Biochemist: The target is an AlpA family phage regulatory protein from Vibrio.

Target sequence: MNTGNQMITNTGTTIEPLTITTREVLETTGFSRSTLTRQEANNGFPKATVARGMYSRKAVYDWLRENGLM

Starting antibody Fv, numbered sequentially along each chain: VH: QVQLVESGGGVVQPGRSLRLSCAASGFTVSYQMMHWVRQAPGKGLEWVAVMMFSPDSKDYVDSVKGRFTISRDNSKNTLYLQMNRLRAEDTAVYYCARSVISSDSDNIGKLTFSMDVWGQGTTVTVSS VL: DIQMTQSPSSLSASVGDRVTITCRASQGINNKLGWYQQKPGKAPKRLIYAADFLQSGVPSRFSGSGSGTEFTLTISSVQPEDFVTYYCLQSKSLPLTFGGGTKVEIK

Folding the sequences together gives this model.
Amino acid sequence: MNTGNQMITNTGTTIEPLTITTREVLETTGFSRSTLTRQEANNGFPKATVARGMYSRKAVYDWLRENGLM
Amino acid sequence: QVQLVESGGGVVQPGRSLRLSCAASGFTVSYQMMHWVRQAPGKGLEWVAVMMFSPDSKDYVDSVKGRFTISRDNSKNTLYLQMNRLRAEDTAVYYCARSVISSDSDNIGKLTFSMDVWGQGTTVTVSS
Amino acid sequence: DIQMTQSPSSLSASVGDRVTITCRASQGINNKLGWYQQKPGKAPKRLIYAADFLQSGVPSRFSGSGSGTEFTLTISSVQPEDFVTYYCLQSKSLPLTFGGGTKVEIK
């Protein structure tokens, strides 16, 4: 059953998925698709290497943190 | 259109608990950094808490640490503030706000989080 | 924690006056400063982000300047609707901290 981007632990605690979709990346960053492509090409933003349209959540958050955006 | 609506304020005695809700529409609450900000009567704004993208990533102003818990329910697109052991100095209007990266820009130097959308506020009064 | 010292706490002006409000940070915050306007009984509204970028829809009489530790909000020709309260906010590091506010009053 798809419950969105959440996983429930055996303690009932919500944990984040290990992946983040392109849609969520665009919404979180406010980037347009073209800006995201240029950030990937020029500024070290992570590429969607997990699967089509799927990024590593850790890599994306690390990039945001490294750039003072978290 | 993006909107935040707070609820759950009221009058309570010191030592009691209250839970505030902030219902979001027009965006996904788990994709943004979400904040609580309060304003005591006749006073300035005070930042209270943040819920970052990761549910483990929370922080609070020192005066509420150990008493307040920020949380969210992604299925209801709603942010919460659980306020325990309330004190008279917690009396305030409580606002929720989201912060977003303010520029769609290639230039990392122009990118910053700032609070672009605020709710109308809900009033908490703690009195004997 | 980063302390924000906002001055003045209040000022009086006539319509058409140039108004200047300052915020000083206790340590460098780069350009991570915003300016917010609050009308009585209303939530704050963002005017300026990243020290000097004007929010879409905000009149061009508002401008921001500064970097590092000293920042200024300027209203070039104050209008009747501008006689309200203004706050700065640093977003460089947690906890986020507001300035004490500046109430702009009609003379």

All structures and binding effects discussed here are computed, not measured.

With H: and L: marking the antibody's heavy and light chains, and target residues unprefixed, what does H:S54→D in CDR-H2 do?

Structural biologist: It is predicted to be neutral. Serine hydrogen-bonds to E16, whereas aspartate rests against Y61 and forms a salt bridge with R65, and H:M52 gains contact with M70. The exchange apparently evens out, so the starting design remains the baseline.

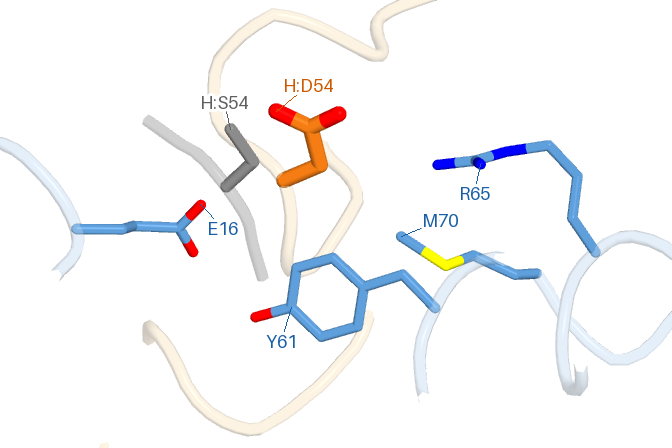
H:S54→D near E16, Y61, R65 and M70, with the old side chain gray, the new one orange and target residues blue. Each close-up shows one of several predicted models, with close polar atoms joined by dashes; a bond that most other predictions lack is treated as absent in the text.

Biochemist: What about H:T28→S + H:Y31→F in CDR-H1, together with H:S105→T in CDR-H3?

Structural biologist: The calculation disfavors this variant. In the baseline, H:Y31 lies against E24 and E27, and the backbones of H:T28, H:Y31 and H:S105 hydrogen-bond to E27, T28 and Q39, respectively. The variant has no reliable pose, and no single replacement can be blamed.

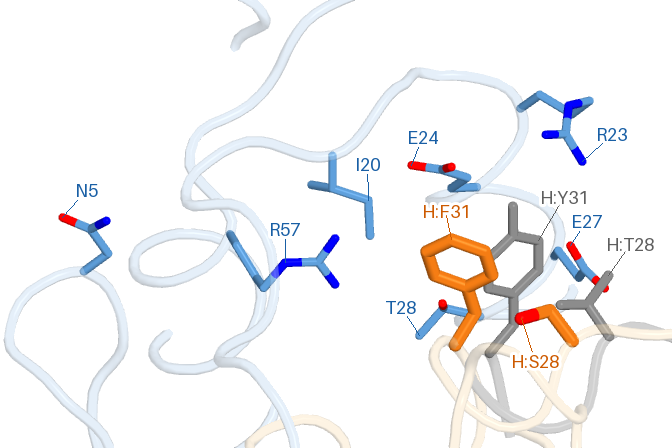
H:T28→S + H:Y31→F, with R23, E24, E27 and T28 nearby.

Biochemist: And H:Q32→T, also in CDR-H1?

Structural biologist: Predicted affinity rises. Glutamine hydrogen-bonds to the backbone of E27, which threonine only grazes. However, the pose shifts, and H:I101 gains a backbone-to-backbone hydrogen bond with T29 and packing against F31. The shorter side chain may let CDR-H3 settle more closely. This becomes the baseline.

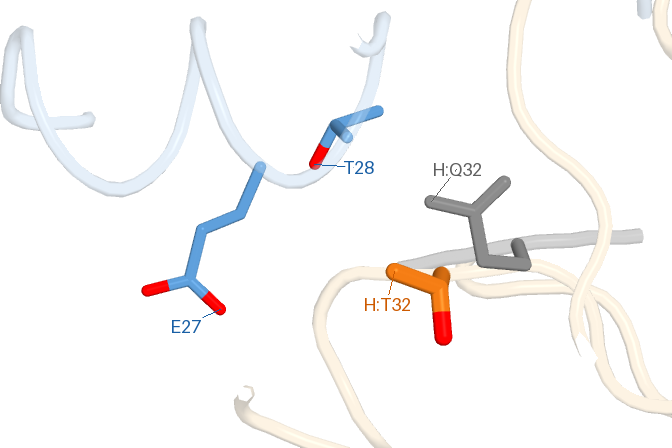
H:Q32→T beside E27 and T28.

Biochemist: How does H:L111→I in CDR-H3 fare?

Structural biologist: It is predicted to bind more weakly. Leucine packs against L69, while the isoleucine variant cannot be placed with confidence. Both are hydrophobic, so branching nearer the backbone may be a poor fit here.

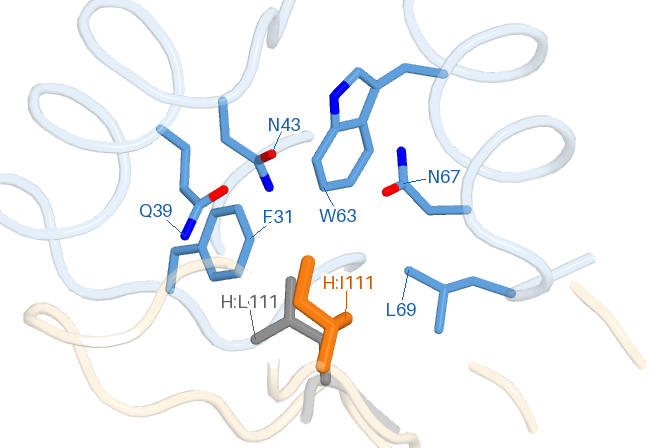
H:L111→I among F31, W63, N67 and L69.

Biochemist: Does H:Y31→R suit the glutamates nearby?

Structural biologist: It brings a predicted loss. Arginine might seem a natural partner for E24 and E27, but no dependable pose emerges. Charge alone seems a poor substitute for the tyrosine's packing against them.

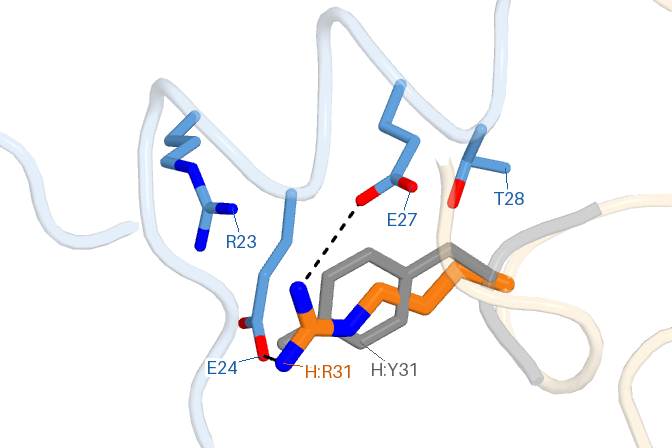
H:Y31→R with R23, E24, E27 and T28.

Biochemist: What happens with H:D106→G + H:L111→R in CDR-H3 and L:L96→Y in CDR-L3?

Structural biologist: Predicted affinity falls sharply, and the pose is uncertain. Glycine cannot keep the salt bridge from H:D106 to R38, and arginine puts a charge where leucine meets the hydrophobic L69. L:L96 has no consistent target contact in the baseline. Any of the three could contribute.

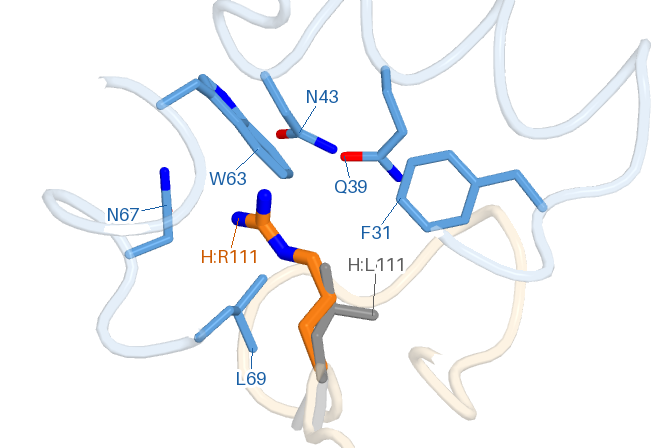
H:L111→R amid F31, W63, N67 and L69.

Biochemist: And H:I101→W in CDR-H3?

Structural biologist: That is predicted to be strongly deleterious. Isoleucine fits against T29 and F31 while its backbone bonds to that of T29. Tryptophan gives no trustworthy pose, perhaps because its double ring is too bulky for that spot.

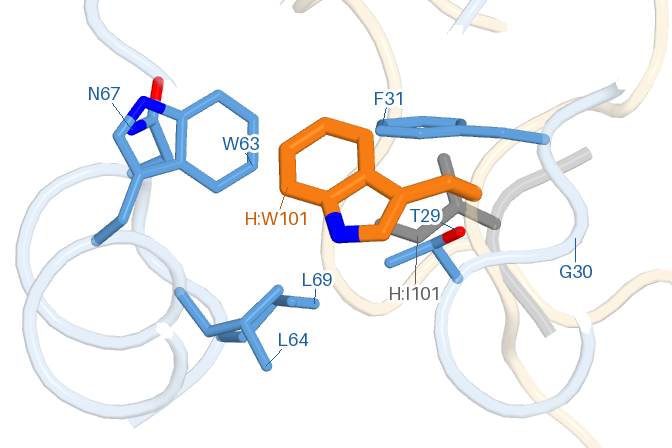
H:I101→W near T29, G30, F31 and L69.

Biochemist: How about H:Y31→T + H:S57→Y + H:D106→E, across the three heavy-chain loops?

Structural biologist: The combination is disfavored by the calculation. It removes the ring lying on E24 and E27, lengthens the acid paired with R38, and enlarges a CDR-H2 residue with no regular target contact. Without a reliable pose, their effects remain entangled.

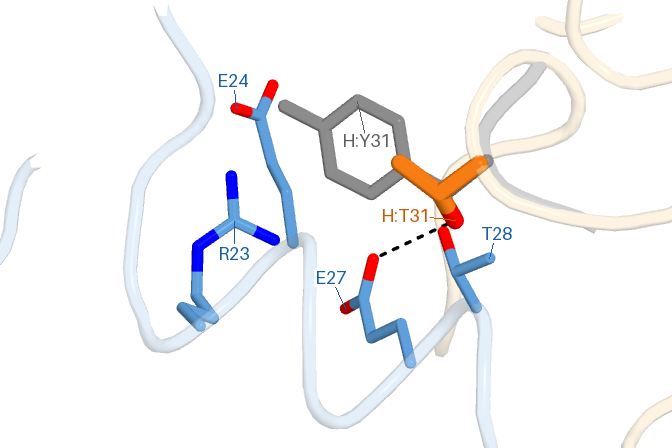
H:Y31→T alongside R23, E24, E27 and T28.

Biochemist: What does H:S57→Y do alone?

Structural biologist: Predicted binding is essentially unchanged. Neither serine nor tyrosine engages the target consistently, which suggests the preceding loss comes from the other replacements. The baseline keeps serine.

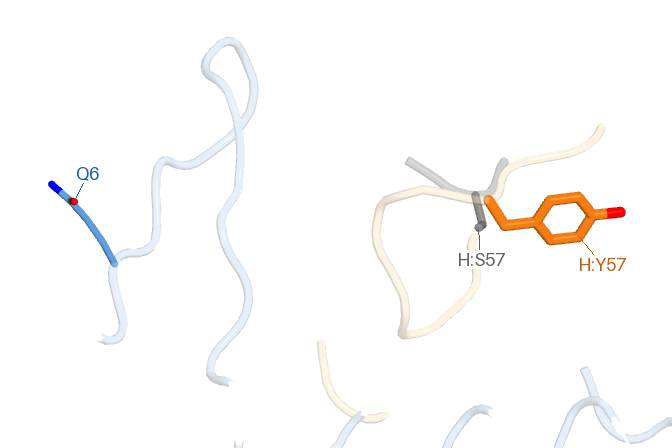
H:S57→Y, shown with Q6.

Biochemist: And H:S99→G, near the start of CDR-H3?

Structural biologist: Weaker binding is predicted. Neither residue makes a lasting target contact, yet H:I101 loses its packing on F31. Glycine's flexibility may loosen the loop that positions it.

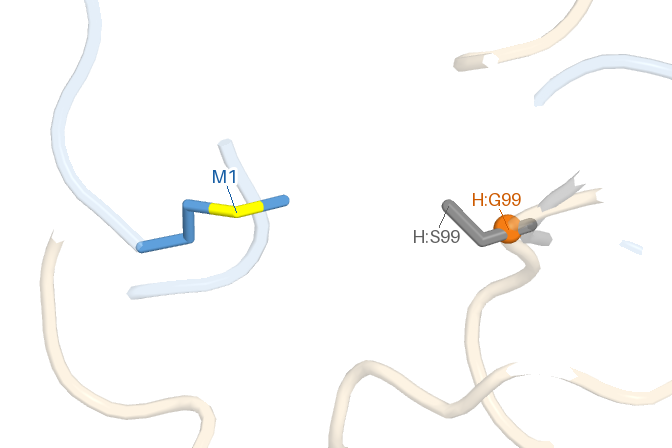
H:S99→G, shown with M1.

Biochemist: What comes of H:F113→W, further along that loop?

Structural biologist: A large predicted gain. Phenylalanine packs on L69. Tryptophan keeps that contact, reaches M1 and hydrogen-bonds to the L69 backbone, plausibly through its ring NH. In CDR-H2, H:S54 now meets Y61 and H:P55 meets T14. A broader ring with a hydrogen-bond donor seems well matched to this site, and the variant becomes the baseline.

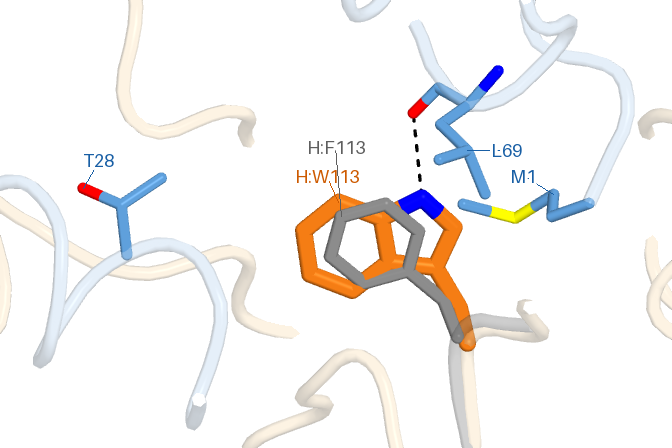
H:F113→W with M1, T28 and L69.

Biochemist: What about H:S99→A + H:T112→S in CDR-H3, with L:K32→R in CDR-L1?

Structural biologist: This variant is predicted to bind more tightly. The lysine has no stable contact, but arginine, with its multiple donors, hydrogen-bonds to the backbones of N67 and G68. H:A99 stays clear of the target, and H:S112 only brushes L69, as threonine does. Elsewhere, H:S103 gains a hydrogen bond to Q39 and H:L111 packs against W63. Arginine is a plausible contributor, but its effect is not isolated. All three enter the baseline.

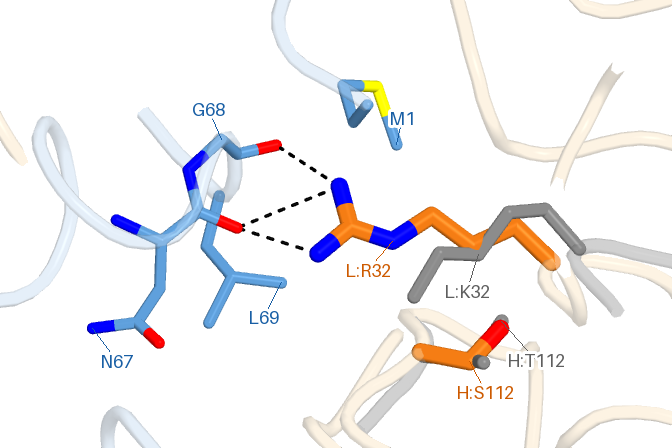
L:K32→R + H:T112→S near M1, N67, G68 and L69.

Biochemist: And H:Y31→R + H:W113→I, with L:L94→F in CDR-L3?

Structural biologist: The calculation strongly disfavors it and finds no convincing pose. H:Y31→R is already a predicted loss alone on an earlier baseline. Isoleucine lacks the ring and donor that H:W113 offers M1 and L69, and phenylalanine enlarges a leucine that packs on M1 and M7. Their shares of the loss are unknown.

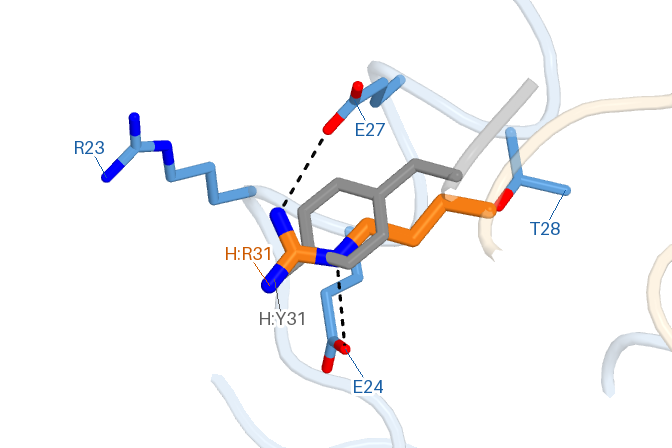
H:Y31→R in the vicinity of R23, E24, E27 and T28.

Biochemist: How does H:Y31→N compare with the baseline?

Structural biologist: Predicted affinity drops steeply. Asparagine keeps the contact with E24 and the backbone bond to T28, and hydrogen-bonds to E27 instead of packing against it. But the pose moves. Although the H:S105 backbone gains a bond to Q39, H:P55 leaves E16, and the hydrogen bonds from H:D56 to T14 and H:S103 to Q39 disappear. Tyrosine may help set the whole binder's orientation.

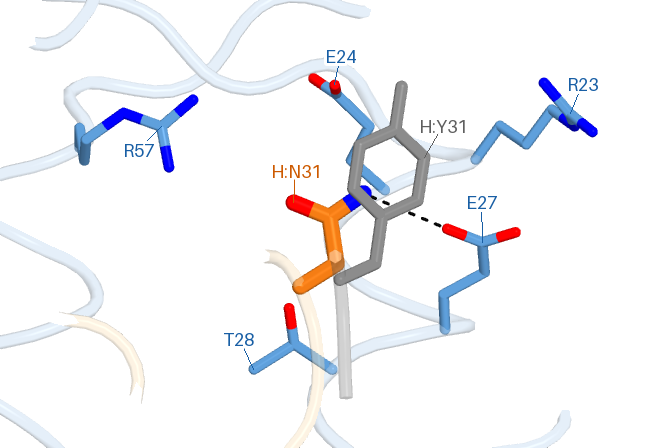
H:Y31→N next to E24, E27, T28 and R57.

Biochemist: And H:F53→L in CDR-H2?

Structural biologist: That gives a large predicted loss. Leucine still touches T28, Y61 and M70, but misses L64, which phenylalanine reaches. H:D106 gains packing on R38, while H:V100 leaves G30 and the same hydrogen bonds to T14 and Q39 are lost. The aromatic ring probably fills this largely hydrophobic patch better.

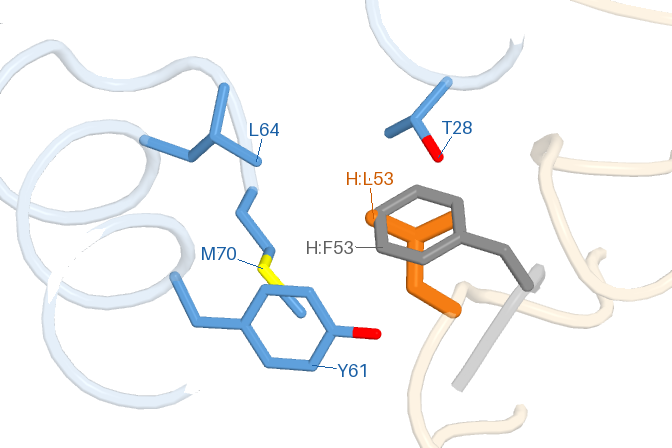
H:F53→L among T28, Y61, L64 and M70.

Biochemist: Which design comes out best overall?

Structural biologist: The one carrying H:Q32→T + H:S99→A + H:T112→S + H:F113→W + L:K32→R. It is predicted to bind much more tightly than the starting design, with a confidently modelled interface.

Final sequence: VH: QVQLVESGGGVVQPGRSLRLSCAASGFTVSYTMMHWVRQAPGKGLEWVAVMMFSPDSKDYVDSVKGRFTISRDNSKNTLYLQMNRLRAEDTAVYYCARAVISSDSDNIGKLSWSMDVWGQGTTVTVSS VL: DIQMTQSPSSLSASVGDRVTITCRASQGINNRLGWYQQKPGKAPKRLIYAADFLQSGVPSRFSGSGSGTEFTLTISSVQPEDFVTYYCLQSKSLPLTFGGGTKVEIK

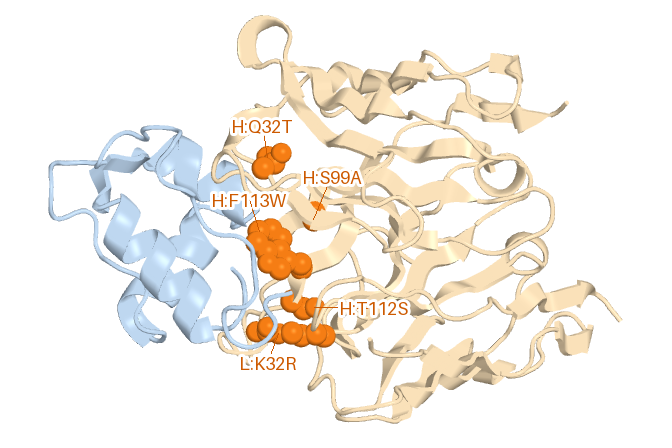
The whole final complex, with the target pale blue, the binder pale orange and side chains that differ from the start as orange spheres.

Biochemist: So what does this target want from a binder?

Structural biologist: The predictions favor closely fitted hydrophobic side chains, supported by hydrogen bonds to the target's backbone. That means tryptophan at H:113 against M1 and L69, isoleucine at H:101 against T29 and F31, leucine at H:111 against F31, W63 and L69, and phenylalanine at H:53 reaching L64. They also favor tyrosine at H:31 over E24 and E27, and the shorter threonine at H:32. Arginine at L:32 reaches the backbone of N67 and G68, though it is favored only as part of a combination.

Avoid extra bulk at H:101, altered branching at H:111, leucine in place of the ring at H:53, and glycine at H:99. Added polar chemistry is no guarantee of tighter predicted binding: aspartate at H:54 is neutral despite its salt bridge, and both arginine and asparagine at H:31 are disfavored.